# Designing a minibinder against a RimJ/RimL family acetyltransferase

The binder covers a mixed surface on a RimJ/RimL family protein N-acetyltransferase from Pseudonocardiales: a helical patch with aromatic and acidic side chains, neighboring strands, and loops bearing hydrophobic residues.

Target: MTGSPTTTGTLTTERLPLRPWQPEDAQAALEIYGDADVARWLAMPAGRWAVERTADRYVIGGAELLPLPPGDEDLEIAWQLNPAAWGHGYADEAMFAVASWAFDHDVDELFTVIRPENTETAATVRQNGMHWVGETTKYFGLELQVFRLRQADLDRTAPTAHRPPSYA

Starting binder, 73 residues: MTLEEFKEIADEAAKNLSQEDLVLALIKIMVEDIKDESLKEAREHLKVGLKKVEGELAQYLVRAFFYIFIPRG

In silico complex, binder last:
């Protein structure tokens, strides 16, 4: 993918290795994305991680760092979690690791774009320190709410400083 | 719209549009015209669209599907 940062390794958080997708992850991908044929596209090149949970080695989601069309000027940080894993702060933890990596590799800002109807995701990204910066039809030709993250925003919202763990 | 109607639109668009314009047109149709379909029905529409879109451009159709139908958590 033109414009995507190359990632070839594992990012590690307190509870989550973020690692390359592997063939044995197929059942987890089906549970997360809902269809095996659709999930197959997620095994495409760099900019995608399987989110594994250290406690039970279960793959609970995926994370992406990919260009937003048109062009390759803007990078989106995105994720999808298995609903069974929601409510534990895992999205915040995974996004912090991916964003930290991106800012260490010459990325100045990251975006998440969200349909107006997806208020749950909007709440999550605000909790991650992202700021609403407007509405646009620039990306995908879709009417989207745009959220932006800069490095300073990330430093203020580290998981231990910003959001207590859901578990002890 | 029905799956058959979507197939007809996708076929006609594929004849007349560049691959980039085809992807954008299909995304817009999925968002505007399919958004209230069940997840199962929406996946079938996505699969039809994926047959018309070549190479890495297919990923944009898949990502748009996630924006419409899959909560992120």
């Amino acid at each position: 993918m033109t414009g995507s940062p190359t990632t070839t390794g594992t990012l590690t958080t307190e509870r989550l290795p973020l690692r390359p997708w592997q063939p044995e992850d197929a059942q987890a991908a089906l549970e997360i994305y809902g269809d095996a044929d659709v999930a197959r596209w997620l095994a495409m090149p760099a900019g995608r991680w399987a989110v594994e949970r250290t406690a039970d080695r279960y793959v609970i989601g995926g994370a992406e760092l990919l260009p937003l069309p048109p062009g390759d000027e803007d990078l989106e940080i995105a994720w999808q979690l298995n609903p069974a894993a929601w409510g534990h702060g895992y999205a915040d933890e995974a996004m912090f690791a991916v964003a930290s990596w991106a800012f260490d590799h010459d990325v100045d800002e990251l975006f998440t774009v969200i349909r107006p109807e997806n208020t749950e995701t909007a709440a999550t990204v605000r909790q991650n320190g992202m700021h609403w910066v407007g509405e646009t039809t620039k990306y995908f030709g879709l009417e989207l709410q745009v959220f932006r993250l800069r490095q300073a925003d990330l430093d203020r919202t580290a998981p231990t400083a910003h959001r207590p763990p859901s578990y002890a | 719209m029905t799956l058959e109607e979507f197939k007809e639109i996708a076929d006609e668009a594929a004849k007349n549009l560049s691959q980039e314009d085809l992807v954008l047109a299909l995304i817009k149709i999925m968002v505007e015209d399919i958004k209230d379909e069940s997840l199962k029905e929406a996946r079938e529409h996505l699969k039809v669209g994926l047959k018309k879109v070549e190479g890495e451009l297919a990923q944009y159709l898949v990502r748009a599907f996630f924006y419409i139908f899959i909560p992120r958590g």

All structures and binding effects described here are computed, and none is measured. Each candidate is built on, and compared with, the best design so far, called the reference. Replacements are always in the binder.

## Helix 4 and the tail against the strands

Y67K is predicted to strengthen binding and becomes the reference. In helix 4, the tyrosine hydrogen-bonds to target E76 and rests against V113 and F140. Lysine keeps those neighbors, forms a salt bridge with E76 and hydrogen-bonds to the V113 backbone. A flexible chain with a positive tip seems well suited to this acid among hydrophobic groups.

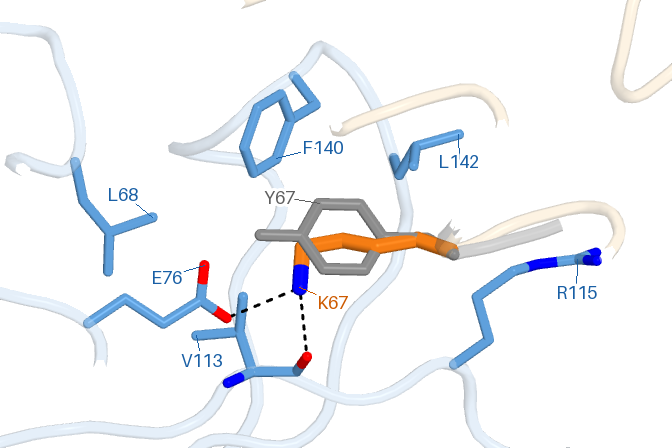
Y67K, with the old side chain gray, the new one orange, and target residues including E76, V113 and F140 blue. These views use one predicted model apiece and draw its polar contacts as dashes; the text follows the consensus of the predictions, so the two can differ.

The next candidate combines M30L, V62I and R72N; the calculation favors it, and all three are carried forward. Position 30 has no lasting target contact either way, while I62 keeps target W41 but loses V38. In the tail, R72 only leans on target T121, whereas N72 also meets W79 and hydrogen-bonds to T121 through its own backbone. The tail may fit better, though no replacement is tested alone.

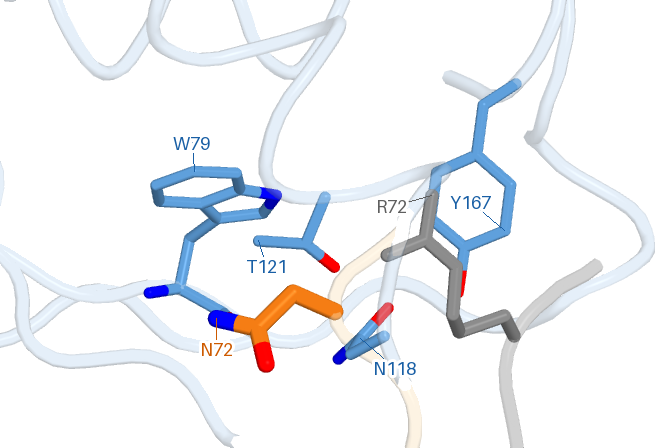
R72N near target W79, N118 and T121, with the old binder overlaid on the new pose.

## Helices 2 and 3 along the flanks

R43M, in helix 3, is favored by the calculation and joins the reference. Arginine touches only target G34, while methionine lies across D35, V38 and W41. Binder L46 also reaches W41, and binder K47 gains a salt bridge to target D37. A pliable nonpolar chain probably suits the valine and tryptophan better than a charged one.

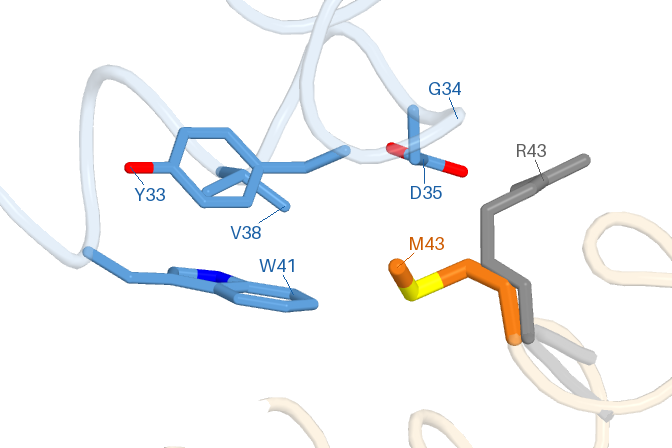
R43M beside target G34, D35, V38 and W41.

V31D is predicted to weaken binding sharply and is dropped. The valine, in helix 2, only grazes target R115 and L142, yet with aspartate the binder has no reliable placement. So light a contact hardly explains this; the charge may be costly beside leucine or may disturb the binder's fold.

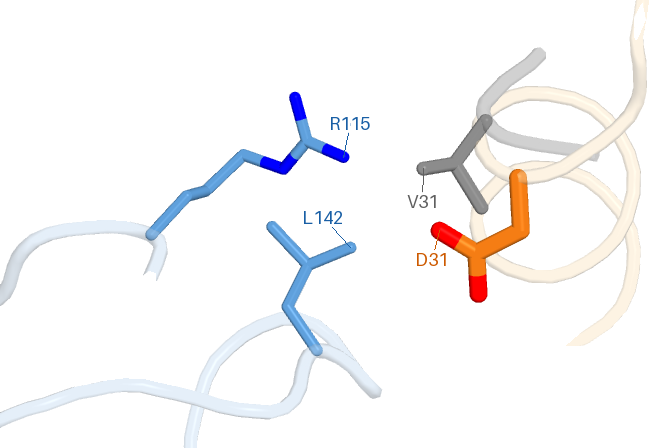
V31D near target R115 and L142, with the variant overlaid on the earlier pose.

The calculation disfavors L39F, so leucine stays. In helix 3 it sits against target Y33 and G34, which phenylalanine merely brushes. Binder M43 and L46 also lose target W41, suggesting that the rigid ring unsettles the helix's fit.

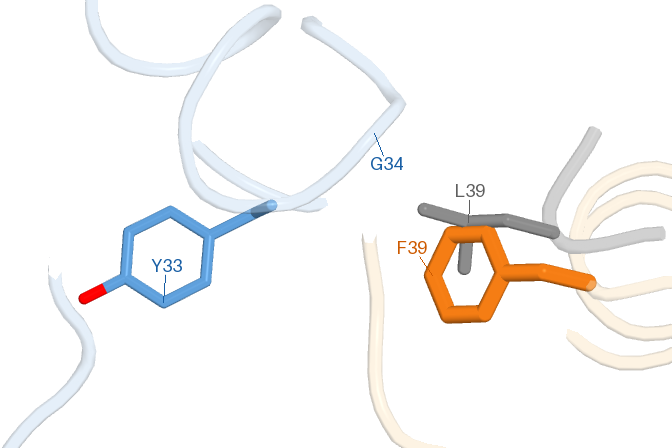
L39F next to target Y33 and G34.

## Helix 4 across the central surface

R63I is strongly disfavored by the calculation and is set aside. Arginine lies along target L66 and F140, hydrogen-bonds to the P67 backbone and forms a salt bridge with E76. Isoleucine retains only L66, evidently lacking the reach and polar tip for the rest.

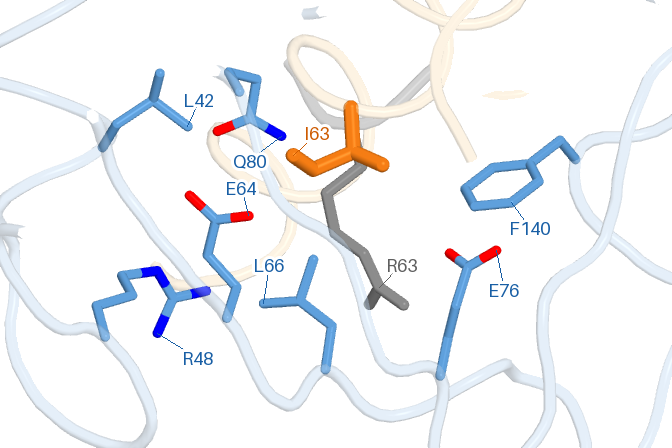
R63I among target L66, E76 and F140.

Together, Y60F and I68W are predicted to weaken binding greatly, and neither is kept. F60 preserves contact with target P69 and F140 and adds L68, but cannot make tyrosine's hydrogen bond to the F140 backbone. W68 presses against target R115 and L144, where isoleucine only skims R115. The binder shifts, perhaps to accommodate that bulk, but the two effects cannot be separated.

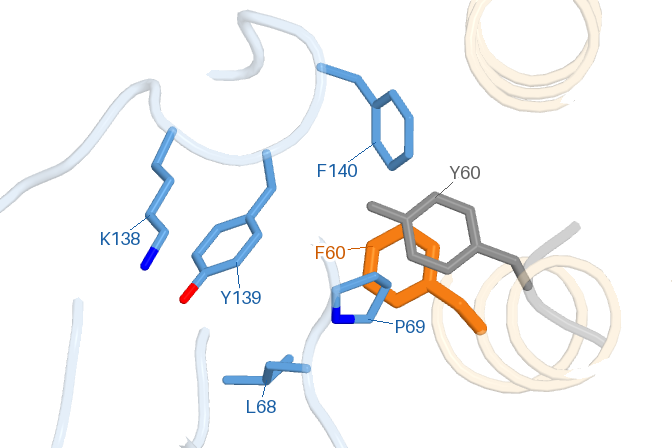
Y60F beside target L68, P69 and F140.

A candidate carrying M43L, I62V and R63K is heavily disfavored in the calculation and discarded. L43 gains target G34 but loses W41, while V62 keeps W41 and adds L42. K63 preserves arginine's links to target E76, P67 and F140 but leaves L66. Conservative as each looks, together they may loosen the fit.

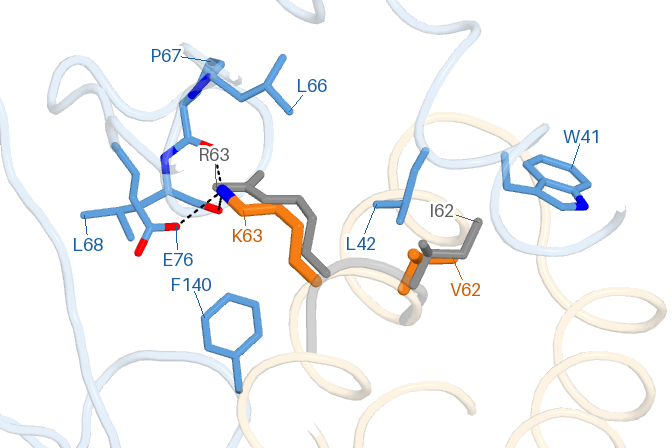
R63K and I62V near target W41, L42, L66, P67, E76 and F140.

With R63K, I70V and N72Q, predicted binding is much weaker, and the reference stands. K63 still pairs with target E76 but loses L66 and P67, and V70 holds Q80 without Y33. Q72 gains a backbone hydrogen bond with target L81 but gives up asparagine's bonds to W79, N118 and T121. The positive charge at 63 does not rescue this combination.

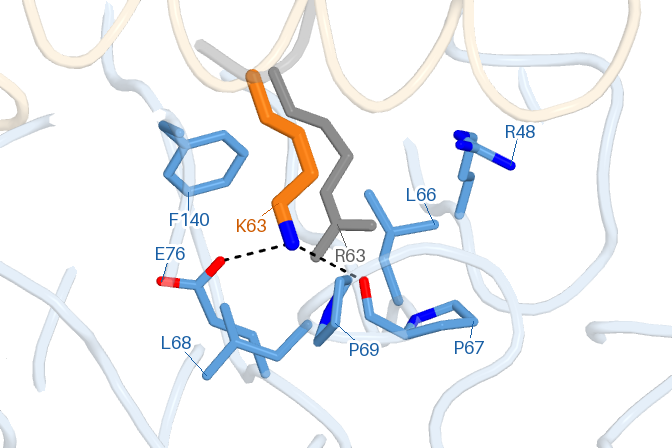
R63K near target L66, P67, E76 and F140.

Y60F, R63L and A64L together are strongly disfavored by the calculation and go no further. All three original residues touch target F140, and the candidate has no dependable pose from which to read new contacts. Losing arginine's polar tip is a plausible cause, as with R63I, though the other replacements may contribute.

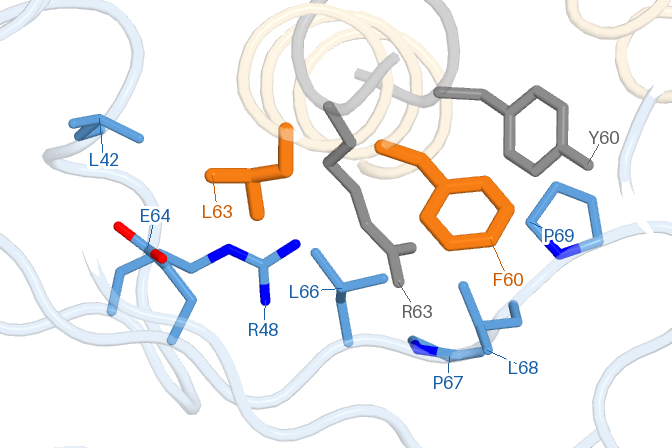
R63L and Y60F with target L66, P67, L68 and P69.

## The helical patch, the loops and the tail

The pair L39Y and P71F is predicted to weaken binding substantially and is left behind. Y39 trades leucine's snug contact with target Y33 and G34 for a hydrogen bond to the Y33 backbone. In the tail, proline rests on target W86, whereas phenylalanine only glances off it and Q80. The binder moves, possibly because these sites accommodate large rings poorly.

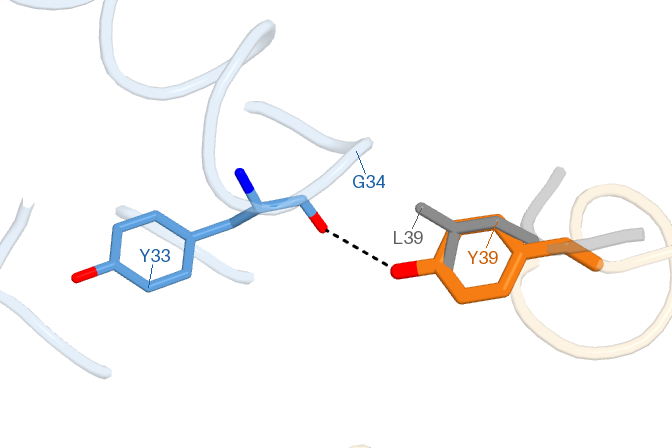
L39Y beside target Y33 and G34.

The calculation disfavors I27V with F66M and G73N, so none is retained. V27 keeps target L142 but loses F140, and M66 keeps Y33 but loses L42 and Q80. Unlike the loosely held terminal glycine, N73 hydrogen-bonds through its backbone to target L81 and W86. Those gains apparently fail to offset changes elsewhere.

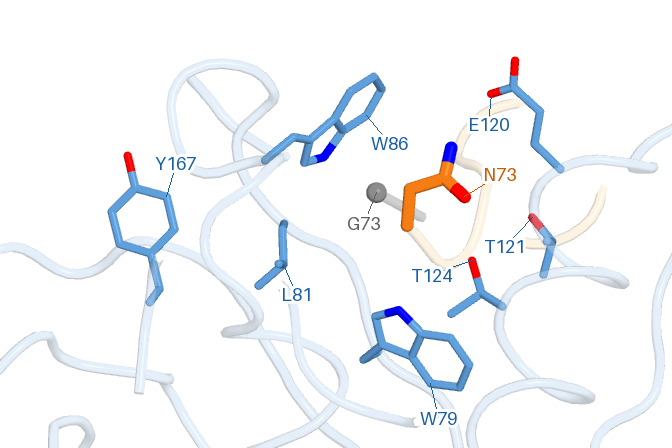
G73N near target W79, L81 and W86.

V31L with Q59I is predicted to make binding far weaker, leaving the reference unchanged. L31 remains as marginal at target R115 and L142 as valine. In helix 4, glutamine hydrogen-bonds to target R48 and the W41 backbone, whereas isoleucine only rests against them and L66. The lost polar bonds are the more visible suspect, though unproven.

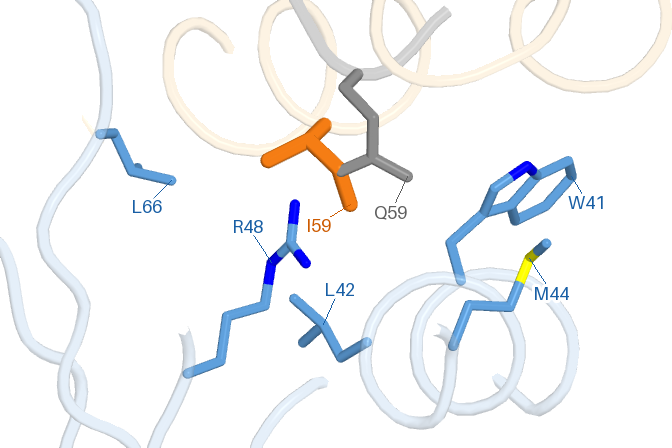
Q59I among target W41, R48 and L66.

Combining I27T, L39W and M43L is strongly disfavored by the calculation, and all three are dropped. T27 loses target F140 but holds L142, while W39 keeps leucine's partners, Y33 and G34. L43 picks up target G34 but leaves V38 and W41, and binder L46 and K47 lose W41 too. Poorer coverage of these nonpolar surfaces may account for the result.

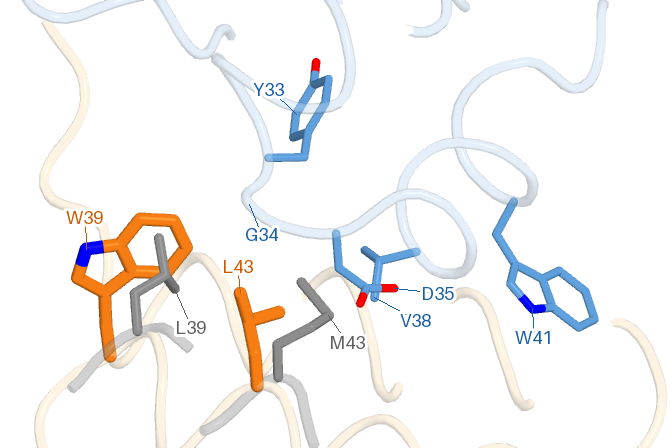
M43L and L39W along target Y33, G34, D35, V38 and W41.

Y60M with F66N is predicted to strengthen binding and becomes the reference. M60 keeps target P69 and F140 without tyrosine's backbone hydrogen bond, so that bond appears dispensable. N66 keeps target Y33 but relinquishes L42 and Q80, while binder K67 gains L142. These contacts do not readily explain the improvement, and neither replacement can claim it alone.

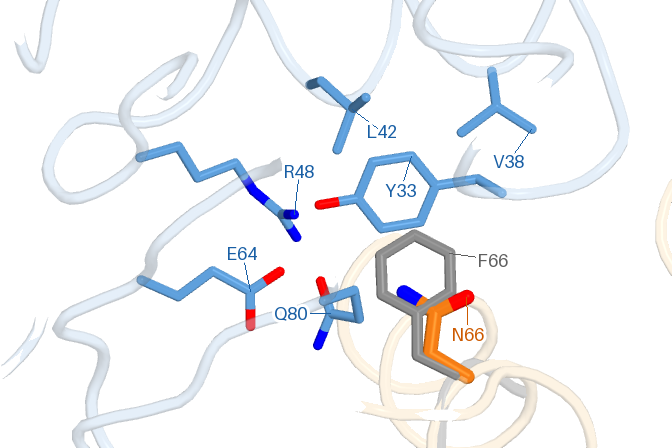
F66N near target Y33, L42 and Q80.

## What this surface asks of a binder

The best design carries M30L, R43M, Y60M, V62I, F66N, Y67K and R72N. It has a confidently modelled interface and is predicted to bind far more strongly than the starting design.

Final binder: MTLEEFKEIADEAAKNLSQEDLVLALIKILVEDIKDESLKEAMEHLKVGLKKVEGELAQMLIRAFNKIFIPNG

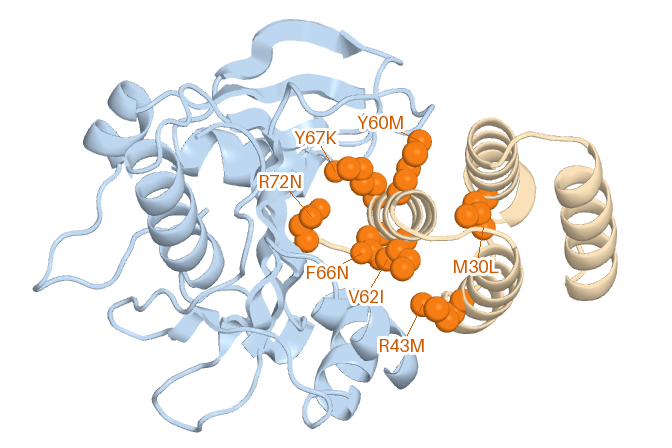
The final complex, with the target pale blue, the binder pale orange, and side chains that differ from the start as orange spheres.

The predictions favor an interface centered on helix 4, with long, positive side chains reaching target E76: arginine at binder position 63 and lysine at 67. They also favor flexible, nonpolar methionine at 43, over target V38.

With less direct evidence, they favor binder Q59 bonding to target R48, M60 against P69 and F140, I62 on W41, and I27 on L142. Asparagine is accepted at 66. In the tail, binder I70 and P71 cover target Q80 and W86, while N72 bonds to W79, L81, N118 and T121.

The predictions argue against aspartate at 31, aromatic rings at 39, and aliphatic residues at 63. Lysine at 63, leucine at 43 and added bulk at 68 or 71 also merit caution, although each appears only in combinations.